# Side-chain swaps in a minibinder against a polyhydroxyalkanoic acid system protein

The site posed the problem of covering exposed nonpolar side chains without burying nearby charges unpaired. It lay on a polyhydroxyalkanoic acid system family protein from Hyphomicrobiales, where leucine, methionine and phenylalanine sat among lysines and arginines. All structures, and all verdicts on whether binding rose, fell or held, came from computation rather than measurement.

Target sequence: MTDANPALIVLIPHNLGKAEANRRIRSGLERVKDSFAGKLSVIDEAWTEDRLEFRVAILGQAASGAIDIAEDNVRLAVQLPRLLMMLASKARALVERQGRIMLEKK

Starting binder, 66 residues: SPSSERDFVRNLAREMIRIFEEVEDEARERLARSPRSSRESERERRELRRLLRLLERLKRFLRQFL

A model of the two together, with the target as the first chain:
Amino acid sequence: MTDANPALIVLIPHNLGKAEANRRIRSGLERVKDSFAGKLSVIDEAWTEDRLEFRVAILGQAASGAIDIAEDNVRLAVQLPRLLMMLASKARALVERQGRIMLEKK
Amino acid sequence: SPSSERDFVRNLAREMIRIFEEVEDEARERLARSPRSSRESERERRELRRLLRLLERLKRFLRQFL
């Protein structure tokens, strides 16, 4: 029941409001899925209003998590497979940077 | 625009490759320090080698976007 594997947590503030942030997140995820379709598999994807739950795989390595979209922030939580835990801190920084760019007010 | 989207993917791929190379360096350092004298260290060594192989496959894939 309780999982000992740490989750990657990223919190990205924004000033867009939920509707626009949701629109941008959905668009960005579609771009990532389309670009990396050759090696990235989406096992599960479920939207409930402003929350996405997902499970994806790349080259046999699975990751799962959730994205919560709020009025002034987006929160991503990802469970990485044990093999990829050495990537965690650097992956967090990358996701934070890319998320901030995606959610910049024009 | 298609040009902006291509730049986004290319930049993302480049950054991911840089991260993978940093982690590969760390993994290789751990392998160099790891003794071969215990079951625990042999398991760690196997895990590190699996990681290195996976990262190389991922980098090969990502290079297609550069």

Both binder helices touched the target. Each trial modified the working design, the best up to that point, and was compared with it.

## 1. Position 47

The swap p.Glu47His was predicted to strengthen the association. On the second helix, the glutamate had only grazed target Leu83, whereas histidine packed against both Leu83 and Arg82. Its ring probably offered a better surface for their aliphatic portions. The swap was carried forward.

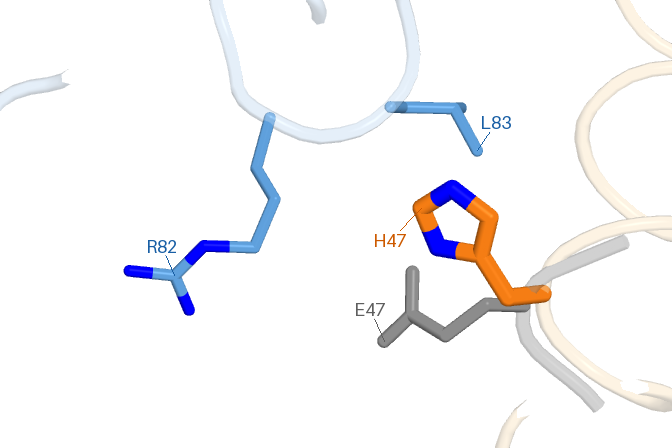
The p.Glu47His swap beside target Arg82 and Leu83, with the old side chain gray, the new one orange and target residues blue. Each close-up shows one of several predicted models, with close polar atoms joined by dashes; the text counts only contacts that most of the models share.

## 2. Positions 9, 16 and 19

Together, p.Val9Ile, p.Met16Leu and p.Ile19Val gave a roughly equivalent predicted binder and were not kept. On the first helix, Ile9 added target Val32 and Phe36 to its Ser35 contact, Leu16 packed on target Phe36 and Leu94, and Val19 retained its partners. Binder Leu12 and Val23 lost target Leu94 and Lys90, respectively, perhaps offsetting the gains.

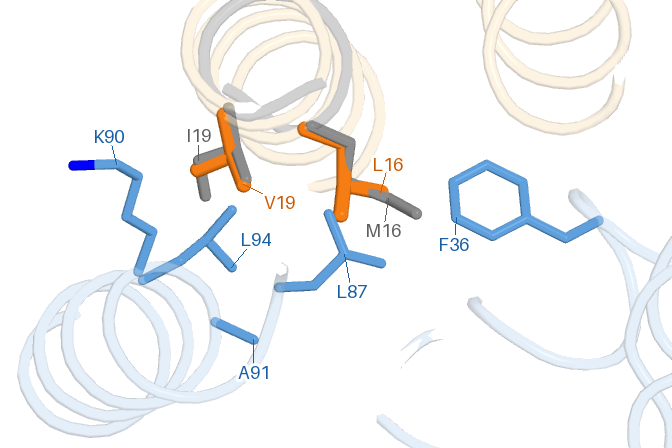
The p.Ile19Val and p.Met16Leu swaps with target Phe36, Leu87, Lys90, Ala91 and Leu94.

## 3. Positions 8, 27 and 65

The p.Phe8Leu, p.Ala27Phe and p.Phe65Gln variant was expected to bind far more weakly and was dropped. Binder Phe8 had covered target Arg31, Val32 and Met102, Phe65 had covered target Ser35 and Phe36, and Ala27 had skimmed target Met86. The variant could not be placed reliably, so no new contacts explained the loss.

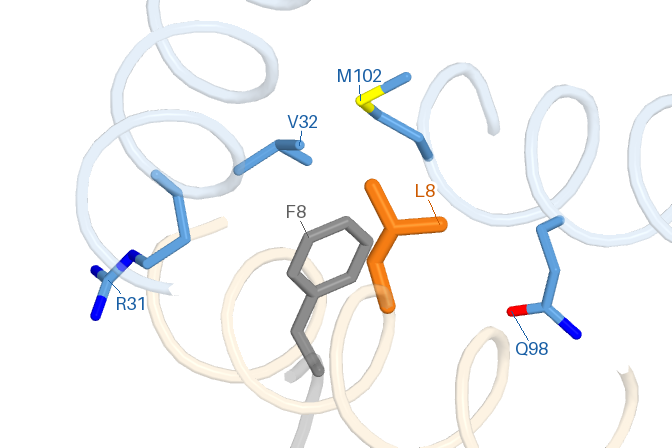
The p.Phe8Leu swap with target Arg31, Val32, Gln98 and Met102.

## 4. Position 5

With p.Glu5Asp, the modelled binder held the target about as firmly. The shorter acid, early in the first helix, still packed on target Arg31 and added a salt bridge to it, possibly too exposed to contribute much. The working design stood.

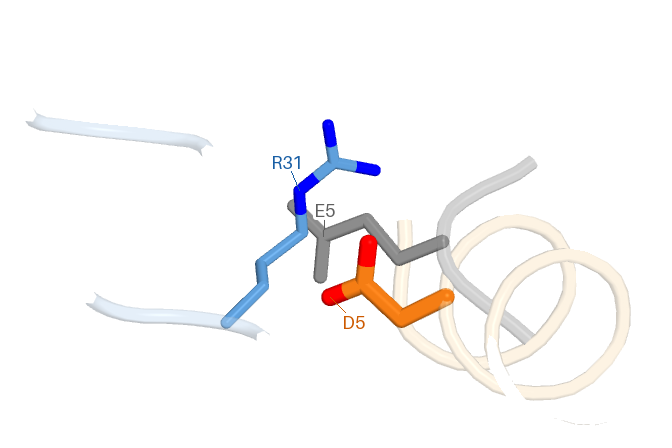
The p.Glu5Asp swap beside target Arg31.

## 5. Position 64

The p.Gln64Glu variant showed essentially unchanged predicted binding and was set aside. Neither side chain, near the end of the second helix, touched the target consistently, so the added charge apparently had no partner.

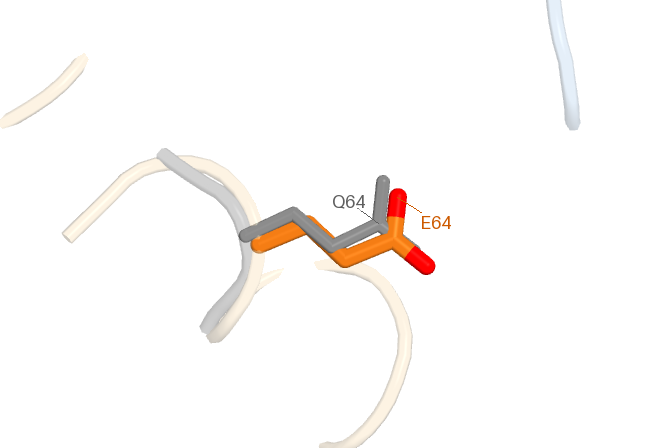
The p.Gln64Glu swap, with no target residue close enough to draw.

## 6. Positions 22, 57 and 61

Computed binding with p.Glu22Arg, p.Arg57Gln and p.Phe61Pro fell far short of the working design, which was retained. Arg22 replaced a salt bridge to target Lys90 with a like-charge neighbor, and Gln57 loosened the contact with target Leu59. Pro61 kept target Lys39 but lost Phe36, and proline may also have strained the helix.

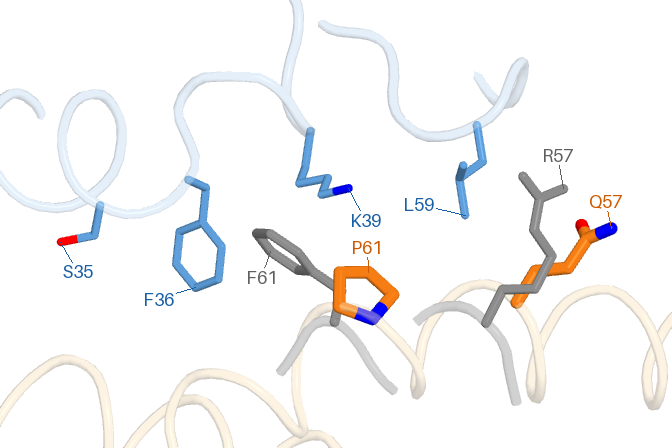
The p.Phe61Pro and p.Arg57Gln swaps with target Ser35, Phe36, Lys39 and Leu59.

## 7. Positions 8, 9 and 61

Combining p.Phe8Gln, p.Val9Tyr and p.Phe61Asp greatly weakened the predicted association, and none was kept. Gln8 made no lasting contact, and Tyr9 merely brushed target Arg31, Val32 and Ser35. Asp61 formed a salt bridge with target Lys39, but both it and binder Leu12 lost target Phe36. The ion pair apparently could not replace the lost nonpolar packing.

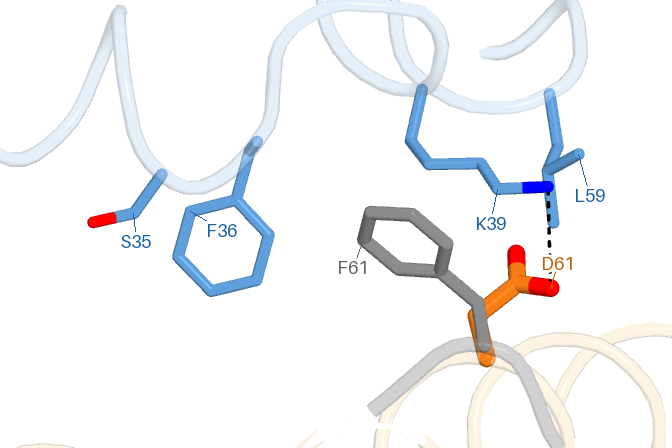
The p.Phe61Asp swap with target Ser35, Phe36, Lys39 and Leu59.

## 8. Positions 12, 26 and 57

The swaps p.Leu12Phe, p.Glu26Asp and p.Arg57Leu made a much poorer predicted binder and were discarded. Phe12 kept target Leu94 but exchanged Phe36 for the polar Gln98, and Leu57 largely withdrew from target Leu59. These losses may have outweighed new contacts, including Asp26 packing on target Met86.

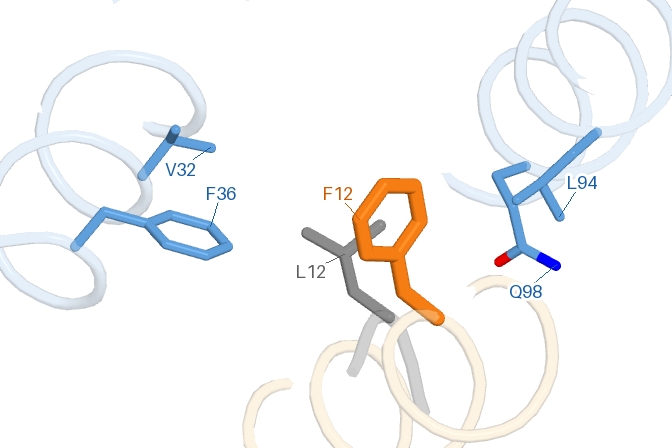
The p.Leu12Phe swap with target Val32, Phe36, Leu94 and Gln98.

## 9. Position 15

The p.Glu15Asp variant was expected to bind on par with the working design and did not replace it. Both acids packed on target Leu94 and paired with Arg97, suggesting that either length suited this first-helix position.

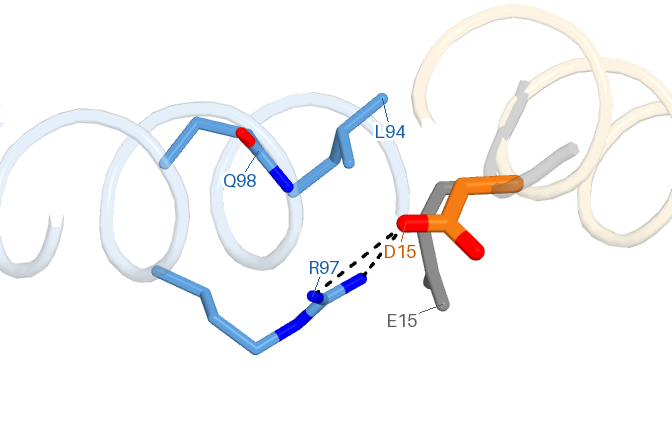
The p.Glu15Asp swap with target Leu94, Arg97 and Gln98.

## 10. Positions 15, 58 and 61

With p.Glu15Asp, p.Leu58Tyr and p.Phe61Ile, the modelled binder held the target more firmly, and all three were carried forward. Tyr58 preserved packing on target Ile58 and Leu59, reached Leu84, and hydrogen-bonded to the backbone of target Ile58. Ile61 kept target Lys39 and traded Phe36 for Leu59. Asp15 retained its contacts and had been neutral alone, so the gain probably came from one or both second-helix swaps.

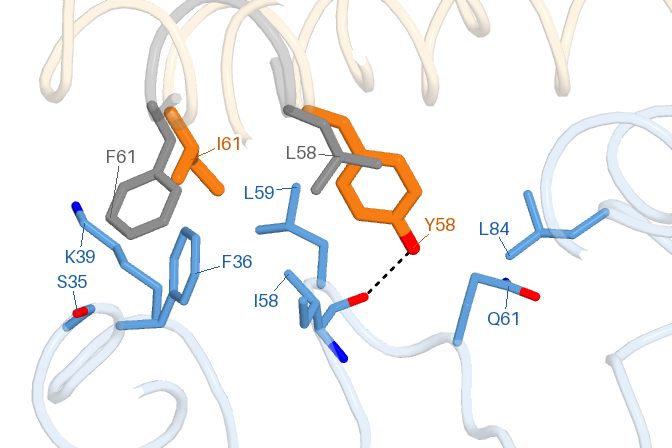
The p.Leu58Tyr and p.Phe61Ile swaps with target Phe36, Lys39, Ile58, Leu59 and Leu84.

## 11. Positions 27, 51 and 54

The p.Ala27Leu, p.Leu51Val and p.Leu54Ile variant showed reduced predicted binding and was not adopted. Leu27 and binder Leu48 gained target Met86, but Val51 lost it, as did binder Val23, Glu26 and Arg30. Ile54 kept target Leu59 while losing Gln61, Leu83 and Leu84. Thinner coverage of this nonpolar patch was a plausible cause.

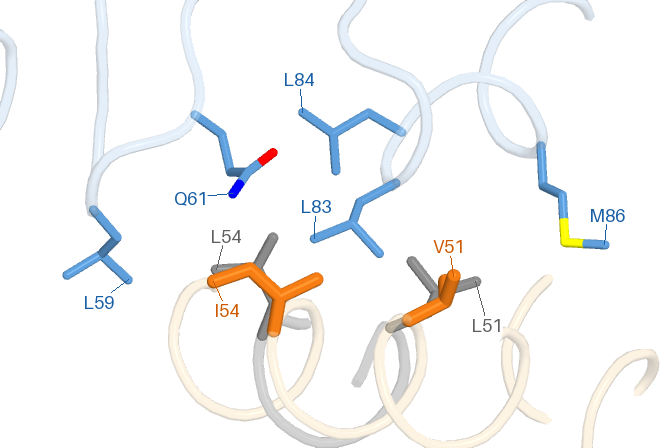
The p.Leu54Ile and p.Leu51Val swaps with target Leu59, Gln61, Leu83, Leu84 and Met86.

## 12. Positions 8, 27 and 61

In computed binding, p.Phe8Gln with p.Ala27Tyr and p.Ile61Gln greatly underperformed the working design and was dropped. Gln8 left target Arg31, and binder Gln61 lost target Leu59. Tyr27 packed on target Met86 and hydrogen-bonded to the Leu83 backbone, but the binder shifted, and its Val23 and Leu51 lost target Met86. Bulk at position 27 may have displaced them.

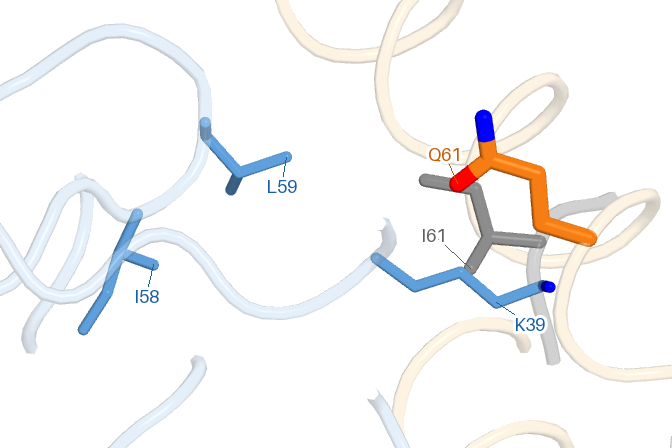
The p.Ile61Gln swap with target Lys39, Ile58 and Leu59.

## 13. Positions 19, 26 and 64

The set p.Ile19Tyr, p.Glu26Asp and p.Gln64Glu sharply weakened the predicted association and was not retained. Tyr19 kept target Lys90 and Leu94 and added packing and backbone hydrogen bonds at Leu87 and Ala91. Asp26 left target Met86 for a salt bridge with Lys90, and Glu64 paired with target Lys39. Binder Glu22 lost its bridge to Lys90, and Leu55 lost target Leu87. With so many gains, the contacts did not readily explain the drop.

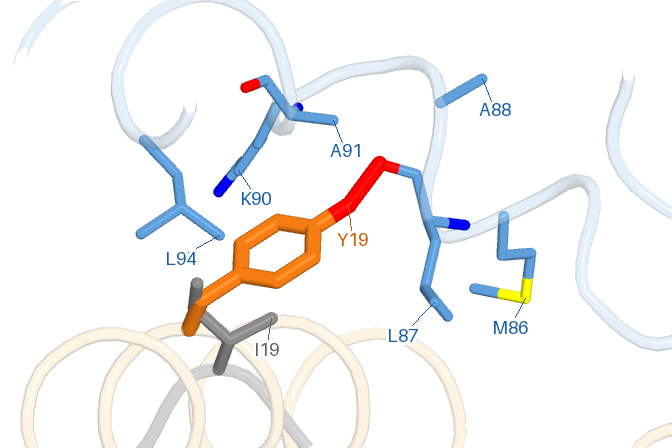
The p.Ile19Tyr swap with target Met86, Leu87, Lys90, Ala91 and Leu94.

## 14. Positions 5, 54 and 65

The swaps p.Glu5Asp, p.Leu54Ile and p.Phe65Lys made a better predicted binder and were carried forward. Asp5 added packing to the salt bridge with target Arg31. Ile54 kept target Gln61 and Leu83 but lost Leu59 and Leu84. Lys65 stayed against target Phe36 and hydrogen-bonded to the Ser35 backbone, while binder Ile61 gained target Phe36. Lysine's aliphatic stem and polar tip may have suited this edge, but no variant isolated it.

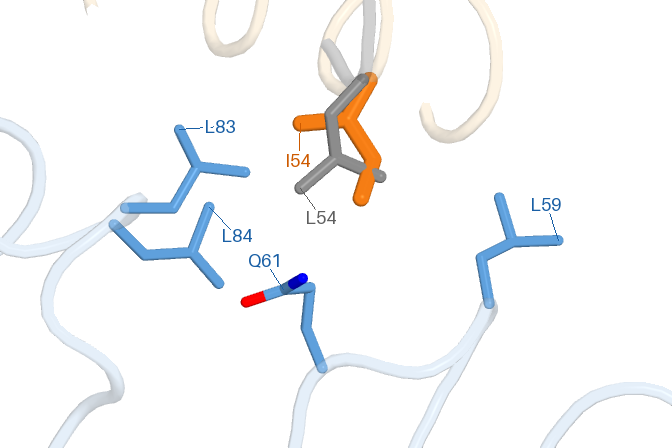
The p.Leu54Ile swap with target Leu59, Gln61, Leu83 and Leu84.

## 15. Position 62

The p.Leu62Glu variant was expected to bind far more weakly and was discarded. This second-helix leucine had packed on target Phe36, whereas glutamate paired with Lys39 instead. Binder Leu12 and Met16 gained target Phe36, but Asp5 and Phe8 lost target Arg31. The single swap suggested that this position needed nonpolar packing more than a salt bridge.

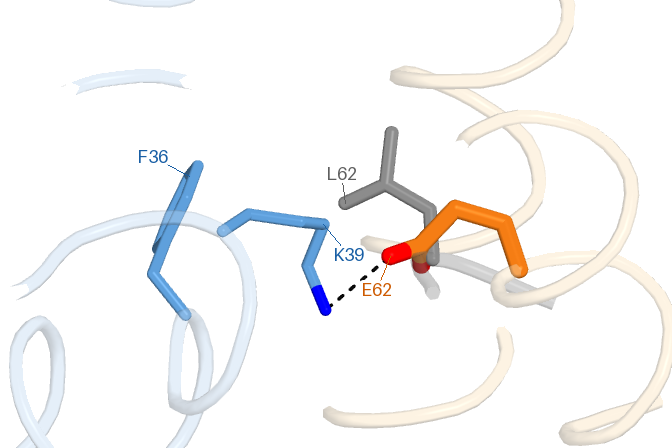
The p.Leu62Glu swap with target Phe36 and Lys39.

## 16. Position 64

With p.Gln64Glu, the modelled binder again held the target about as firmly, and the working design stood. Both side chains only brushed target Lys39, consistent with a peripheral position.

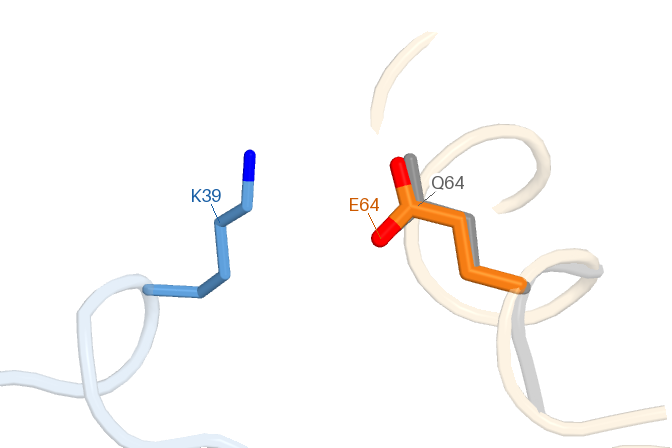
The p.Gln64Glu swap beside target Lys39.

## Final design

The best design, from trial 14, had a confidently modelled interface and far better predicted binding than the start. It carried p.Glu5Asp, p.Glu15Asp, p.Glu47His, p.Leu54Ile, p.Leu58Tyr, p.Phe61Ile and p.Phe65Lys.

Final sequence: SPSSDRDFVRNLARDMIRIFEEVEDEARERLARSPRSSRESERERRHLRRLLRILERYKRILRQKL

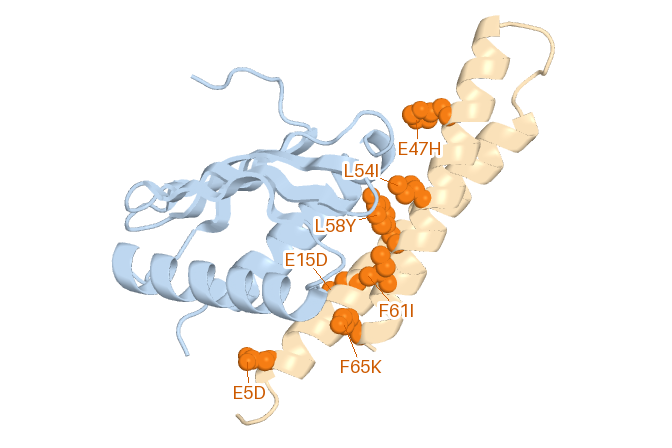
The final complex, with the target pale blue, the binder pale orange and side chains differing from the start as orange spheres.

## What the predictions favored

The predictions favored nonpolar coverage of target Phe36 by binder Val9, Ile61 and Leu62, and of target Leu83, Met86 and Leu87 by Phe20, Val23, Leu51, Ile54 and Leu55. Binder Phe8 and Ile19 extended this surface along the first helix. Histidine was preferred to glutamate at 47. Tyr58 and Lys65 combined packing with hydrogen bonds to the target backbone, although neither was tested alone. Acids at 5, 15 and 22 matched target Arg31, Arg97 and Lys90, while position 64 tolerated glutamine or glutamate.

The clearest change to avoid was an acid at 62. Replacing Phe8, enlarging residues 12, 19 or 27, losing Arg57, or placing proline or a polar residue at 61 also accompanied predicted losses, though only in combinations. Overall, the predictions favored salt bridges that supplemented nonpolar packing over those that replaced it.